Side-chain swaps in a minibinder against Cyclobacterium SixA

The target, the putative phosphohistidine phosphatase SixA from Cyclobacterium: MAKELLLVRHGITEAPGFDKNDLKRDLIKPGIDQLERLAKVLNSNGQICDHMAHSPANRCRQTAQILSSQLEVRKSSVVMDIYQAGHGELLQVLNNFENEDTHVMMVGHNPGVSHFAAFLTGEDHLLFSPGMMVRIAFYVEEWEHISKNSGVLIEILQ

The starting binder, a miniprotein of 82 residues: MKFNITQKTPGTVILSAGDLRVIIGYLEQAIARTEPDSPKGISLAKVVEDARALVARGEIIEMPKPVAELMLAIVRKEEARQ

A model of the two together, with the target as the first chain:
């Protein structure tokens, strides 16, 4: 009955540029290093991941790739609805995971991930830094039953 | 507040029924602060129901590690209110 979400904001990126498509902004070295450290901590704790869903933005894809390099990730998907999502779209993504996938990860963007974590846990004013992870547990039989205040904040890593 | 929770296998922990009864007391405090028909209230009531069933089966309790982590996170939050 316990289900778990690791909610991740992408790592530190190059600054926005006039000529750069937002989807194509890349992680920079500090962002890569920070995510490699996060992945190492998660790996040392035996973290598994049944399904990783991430935004199509390069920074989220790269974040997912770095985490996947050290974690056992059974399934990975690019989910358009995570890009520029509010908490409502993020909830729909969470509600649609397969119920046999009990350990899931979502890699997304602020302010949506910050609003979503607050929505799920009731911990008001959670603010994600780049590369930050929040672990949220749910006591439900189905992802579809998850809604406002139904999650318990377990851990914050950055 | 310390409980004697030990790992039996990867992903499974052991605790005493006595420790679980104390944990249930904290979960009931959390329930009292929650609307019973809300999603959080329904989930907490189910956690307590399942935990009580485990206590009724014996003095040595086995449970999935994620379930124990969820319960202990709630205990810590309730302790912080005191």
């Amino acid at each position: 009955m316990a289900k778990e979400l690791l909610l991740v904001r992408h790592g530190i990126t190059e600054a926005p540029g006039f000529d750069k498509n937002d989807l194509k902004r890349d992680l920079i070295k500090p962002g890569i290093d920070q995510l490699e450290r996060l992945a190492k901590v998660l790996n040392s704790n035996g973290q598994i991941c049944d399904h990783m869903a991430h935004s199509p933005a390069n920074r989220c894809r790269q974040t997912a790739q770095i985490l996947s390099s050290q974690l056992e990730v059974r399934k990975s998907s690019v989910v358009m609805d995570i890009y520029q999502a509010g908490h409502g779209e993020l909830l729909q993504v969470l509600n649609n995971f397969e119920n046999e996938d009990t350990h899931v990860m979502m890699v997304g963007h602020n302010p949506g991930v910050s609003h979503f974590a607050a929505f799920l846990t009731g911990e008001d004013h959670l603010l994600f830094s780049p590369g930050m992870m929040v672990r949220i547990a749910f006591y439900v039989e189905e992802w579809e039953h998850i809604s406002k205040n139904s999650g318990v904040l377990i851990e914050i890593l950055q | 507040m310390k409980f004697n929770i030990t790992q039996k296998t990867p992903g499974t922990v052991i605790l005493s029924a006595g420790d679980l009864r104390v944990i249930i007391g904290y979960l009931e405090q959390a329930i009292a602060r929650t609307e019973p028909d809300s999603p959080k209230g329904i989930s907490l009531a189910k956690v307590v129901e399942d935990a009580r069933a485990l206590v009724a089966r014996g003095e040595i309790i086995e449970m999935p590690k994620p379930v124990a982590e969820l319960m202990l996170a709630i205990v810590r939050k309730e302790e912080a209110r005191q």

The site lay mostly on the target's strands, around Tyr139. The binder's second helix met that tyrosine with Ser43, Lys46, Val47 and Asp50. From the third helix, Val67 joined them, Leu70 covered target Ala137, Phe138, Tyr139 and Val152, and Lys77 formed a salt bridge with target Glu123.

All structures and outcomes here were computer predictions, with nothing measured in the laboratory. Each step applied swaps to the incumbent, the best design up to that point.

1. Gly11→Arg + Val47→Met raised predicted affinity sharply, and the variant became the incumbent. Gly11, in a binder loop, had made no steady contact. Arginine reached target Ile48, formed a salt bridge with target Asp50 and hydrogen-bonded to target His103, although it also approached the like charge of target Arg74. On the second helix, Met47 lay against target Tyr139 as valine had, while binder Asp50 and Ile74 lost some packing. The loop's new reach seemed the likelier source of the gain, but the swaps were not tested apart.

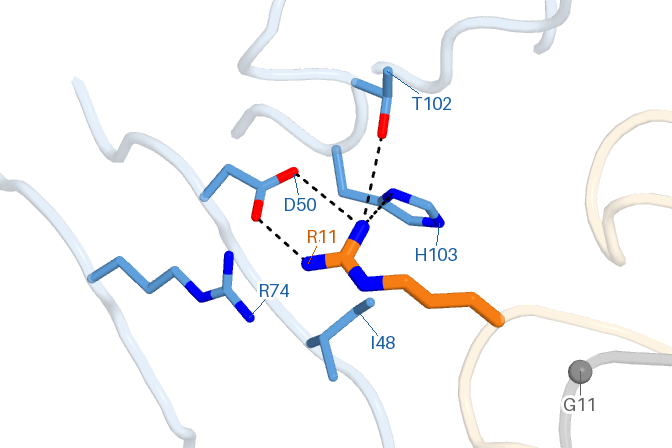
Gly11→Arg, with the old residue in gray, the new one in orange, and target Ile48, Asp50, Arg74 and His103 in blue. Throughout, dashed lines are the polar contacts of just the one model drawn; the description keeps to bonds found in a majority of the models.

2. Arg11→Trp + Asp50→Val was expected to hurt binding badly, and the incumbent stayed. The variant could not be placed reliably on the target, so only the old contacts offered clues. Tryptophan lacked the charge for arginine's salt bridge, and valine could not supply the hydrogen bond from binder Asp50 to target Tyr139. Either loss might have mattered.

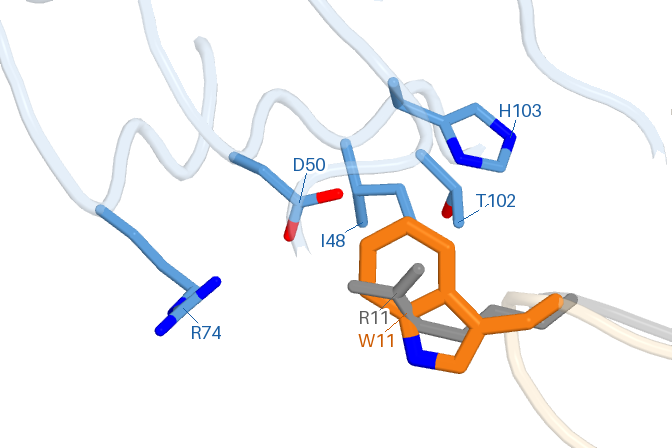
Arg11→Trp, shown with target Ile48, Asp50, Arg74 and His103.

3. With Arg11→Pro + Asp50→Thr, predicted affinity fell steeply, and the pair was dropped. Again no trustworthy arrangement emerged. Proline would have restricted the loop while offering neither reach nor charge. Threonine could form hydrogen bonds, but its neutral, branched side chain may have been a poor substitute for aspartate beside target Tyr139.

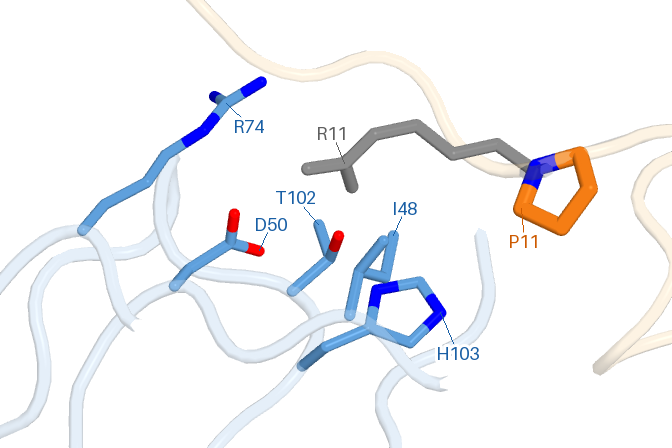
Arg11→Pro, with the variant laid onto the earlier design's pose beside target Ile48, Asp50, Arg74 and His103.

4. Lys40→Tyr + Leu70→Tyr also brought a large fall in predicted affinity and was set aside. Binder Lys40, on the second helix, had only grazed target Asn149, whereas Leu70 had occupied the hydrophobic middle of the site. A larger ring with a polar tip plausibly fitted that space badly, though the modelled complex was too uncertain to show it.

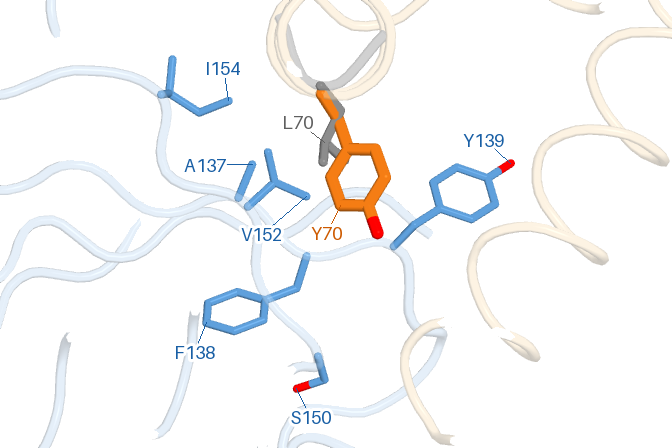
Leu70→Tyr among target Ala137, Phe138, Tyr139 and Val152.

5. Arg11→Glu + Met47→Leu sent predicted affinity far below the incumbent's. Leucine kept the contact with target Tyr139, and binder Ile74 returned to target Val152, but glutamate held none of arginine's partners. A negative side chain would be unwelcome near target Asp50, which made the charge reversal the more likely cause.

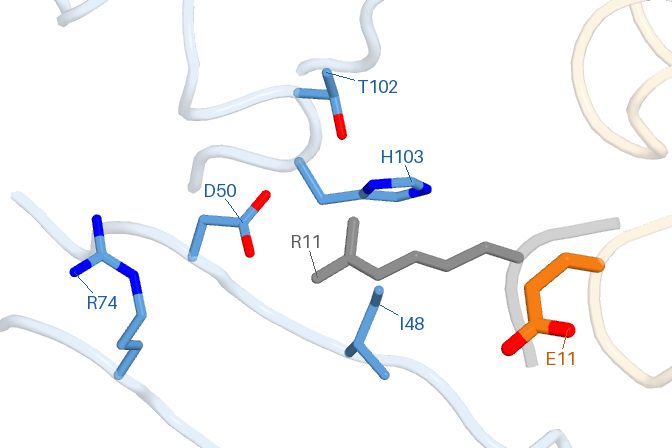
Arg11→Glu, drawn with target Ile48, Asp50, Arg74 and His103.

6. Arg11→Glu + Glu69→Trp was expected to hurt greatly as well, and neither swap was kept. The loop again let go of the target. On the third helix, tryptophan removed a negative charge near target Glu4, yet only brushed target Ile154, where Glu69 had rested more fully. Neither that relief nor added packing by binder Ser43 and Ile74 made up for what was lost.

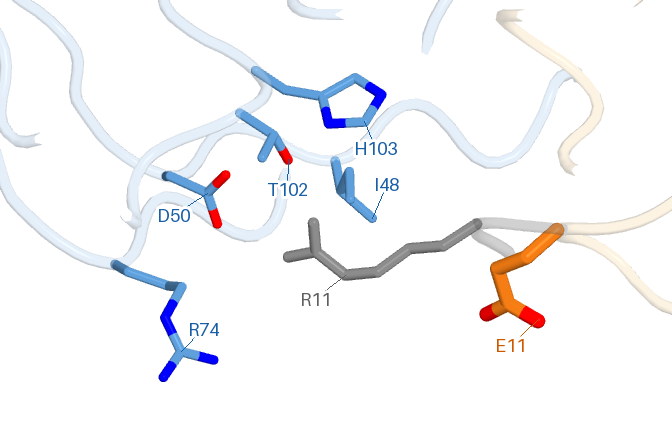
Arg11→Glu alongside target Ile48, Asp50, Arg74, Thr102 and His103.

7. After Pro39→Asn + Ala73→Phe, predicted affinity fell a long way, so the incumbent held. The local contacts did not explain this well. Asn39, on the second helix, hydrogen-bonded to target Ser147 and the backbone of Lys148, while Phe73, on the third, settled against target Val152 and Ile154. Elsewhere, binder Arg11 lost its bond to target His103 and binder Leu70 left target Phe138, so the additions may have disturbed the existing fit.

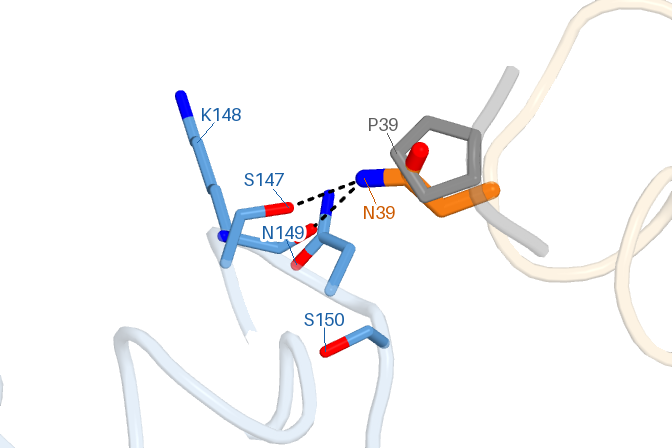
Pro39→Asn beside target Ser147, Lys148, Asn149 and Ser150.

8. Pro39→Gln + Met47→Ala was expected to help, and both swaps were carried forward with Arg11. Proline had only skimmed the target loop around Ser150, and glutamine now lay against that serine. Ala47 still touched target Tyr139, and binder Ser43 and Asp50 gained packing against the same residue. A smaller side chain may have let the helix sit more snugly, though the glutamine could equally have been responsible.

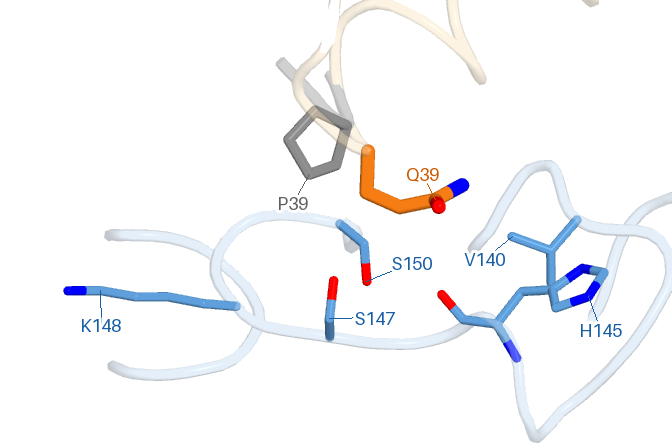
Pro39→Gln with target Val140, His145, Ser147, Lys148 and Ser150.

9. Arg11→Gln + Ile74→His lowered predicted affinity greatly against the new incumbent and was discarded. Neither new residue made steady contact, and the binder adopted a different pose. Glutamine did not reproduce arginine's interactions, and the more polar histidine gave up the hydrophobic contact of Ile74 with target Val152. Losing both holds together might have allowed the shift.

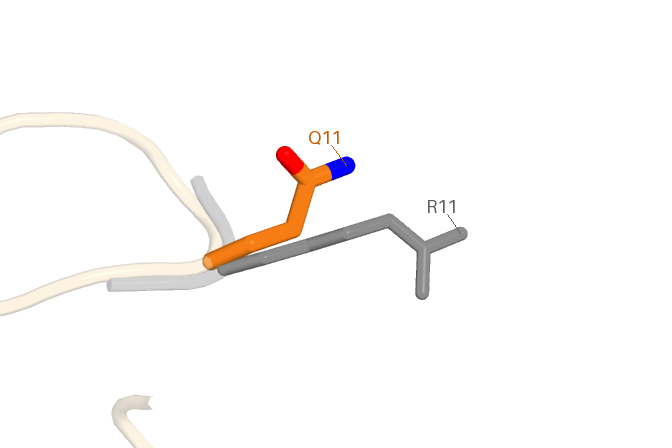
Arg11→Gln, with the old binder laid onto the new pose and no target residue near enough to draw.

10. Ser43→Ala + Ile74→Val left predicted affinity about level, and the incumbent remained. Alanine lost serine's hydrogen bond to the backbone of target Tyr139, and the shorter valine scarcely reached target Val152. Both contacts therefore appeared dispensable, at least when the replacements were small and nonpolar.

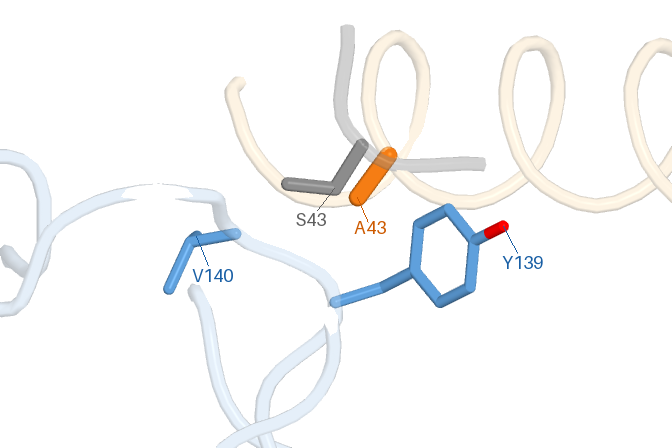
Ser43→Ala next to target Tyr139 and Val140.

11. Leu70→Ile + Arg76→Lys made little difference to predicted affinity and was not adopted. Isoleucine met the same target residues as leucine, suggesting that the central patch accepted either aliphatic shape. Further along the third helix, Lys76 lost arginine's faint touch on target Ile154. Binder Arg11 gained a hydrogen bond to target Thr102, while binder Gln39, Ser43 and Asp50 lost packing.

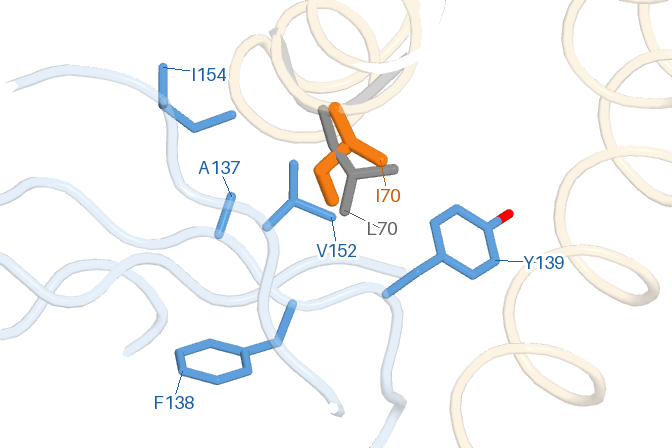
Leu70→Ile among target Ala137, Phe138, Tyr139, Val152 and Ile154.

12. With Ser43→Met + Lys46→Ile, predicted affinity fell heavily, and the incumbent stood. Both residues still touched target Tyr139, but Met43 lacked the backbone hydrogen bond and Ile46 no longer reached target Met1. A new hydrogen bond from binder Gln39 to target Ser147 did not compensate. Since step 10 had tolerated losing serine's bond, methionine's bulk or the loss of lysine seemed the better explanation.

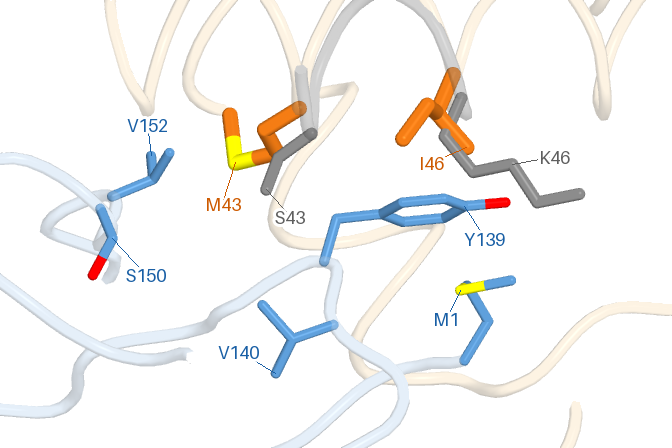
Ser43→Met + Lys46→Ile, with target Met1, Tyr139, Val140, Ser150 and Val152.

13. Ala47→Met + Lys77→Tyr was expected to hurt severely and went no further. Tyrosine traded the salt bridge with target Glu123 for contact with target Val152. Binder Glu69 also slipped from target Ile154, and binder Leu70 from target Phe138. Methionine had served at position 47 in an earlier incumbent, so suspicion fell mainly on the lost charge pair, although undoing the alanine could have contributed.

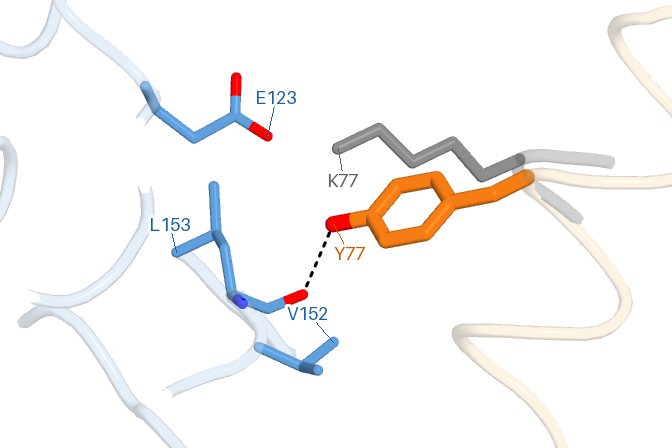
Lys77→Tyr near target Glu123, Val152 and Leu153.

14. Lys46→Tyr + Leu70→Tyr produced a steep fall in predicted affinity and was rejected. No dependable placement was found for the binder. Lys46 had stretched along target Met1 and Tyr139, which a rigid ring might not manage. The same uncertainty had accompanied Tyr70 in step 4, strengthening the inference that the central patch disfavored it, though it was never tried alone.

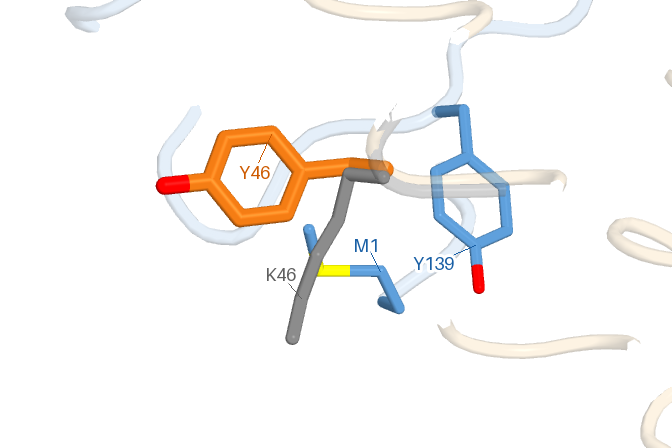
Lys46→Tyr, with the variant laid onto the earlier design's pose beside target Met1 and Tyr139.

15. For Arg11→Asn + Ser43→Met, predicted affinity was far lower, leaving the incumbent in place. The short, neutral asparagine found no steady partner, and methionine touched target Tyr139 without serine's hydrogen bond. Binder Gln39, Pro66 and Val67 lost contacts, while Lys40 gained packing with target Asn149. Both removing Arg11 and introducing Met43 had accompanied earlier falls, so either could have been at fault.

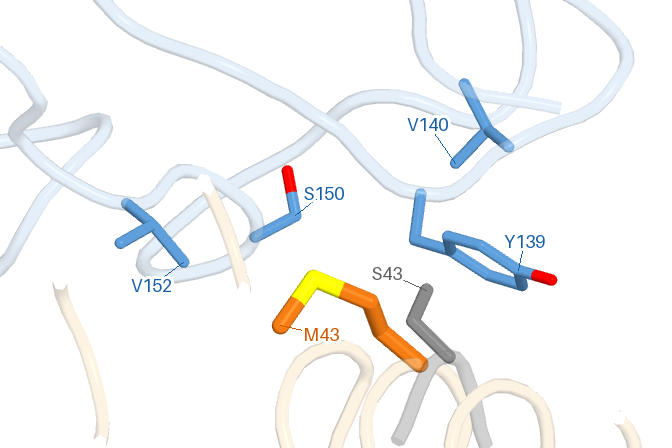
Ser43→Met beside target Tyr139, Val140, Ser150 and Val152.

16. With Lys40→Arg + Pro66→Leu, predicted affinity rose, and the variant became the incumbent. On the third helix, proline had rested against target Glu4 and His103, whereas leucine lay along the strand bearing Ala2, Lys3 and Glu4. Arg40 made only light contact, from target Asn149 through Val152. Binder Gln39 gained target His145, and binder Glu69 formed a salt bridge with target Arg135. Meanwhile Arg11 lost its links to target Asp50 and His103 but escaped the like charge of target Arg74. The gain may have reflected this wider resettling as much as either side chain.

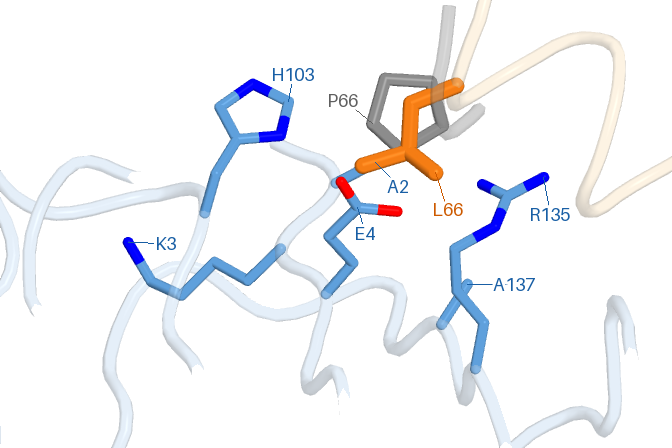
Pro66→Leu with target Ala2, Lys3, Glu4, His103, Arg135 and Ala137.

The best design overall came from step 16. It carried Gly11→Arg + Pro39→Gln + Lys40→Arg + Val47→Ala + Pro66→Leu, and its predicted affinity stood far above the start's, with a confidently modelled interface.

Its sequence: MKFNITQKTPRTVILSAGDLRVIIGYLEQAIARTEPDSQRGISLAKAVEDARALVARGEIIEMPKLVAELMLAIVRKEEARQ

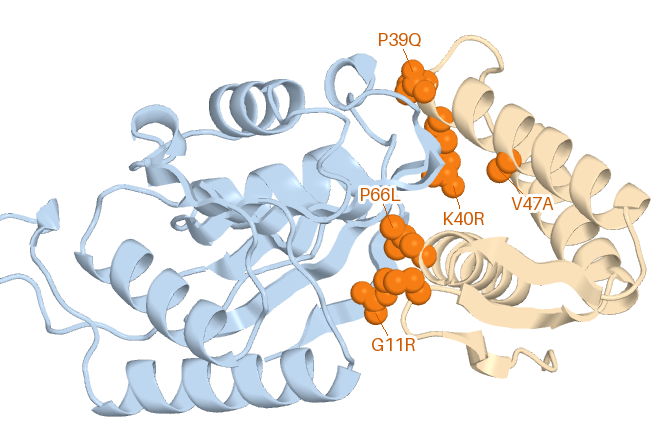
The whole final complex, with the target in pale blue, the binder in pale orange, and side chains that differ from the start as orange spheres.

So what did this target want from a binder? At the center, the predictions favored leucine or isoleucine at binder position 70, over target Ala137, Phe138, Tyr139 and Val152. Around Tyr139 they favored small binder residues at 43 and 47, together with the long Lys46 and the hydrogen-bonding Asp50.

At the edges, they favored arginine at binder position 11. Every variant that replaced it fared far worse, though always with a second swap. In the best design it lay against target Ile48 and hydrogen-bonded to the backbone of target Gly46, so its reach and hydrogen bonding may have mattered more than any particular salt bridge. The preferred binder also paired Lys77 with target Glu123 and Glu69 with target Arg135, and set Gln39 by target His145 and Ser150 and Leu66 along the target's first strand.

The predictions disfavored variants with tyrosine at binder position 70, methionine at 43, or replacements for the lysines at 46 and 77. They also gave reason to avoid new contacts at the rim when these came with a looser fit at the center.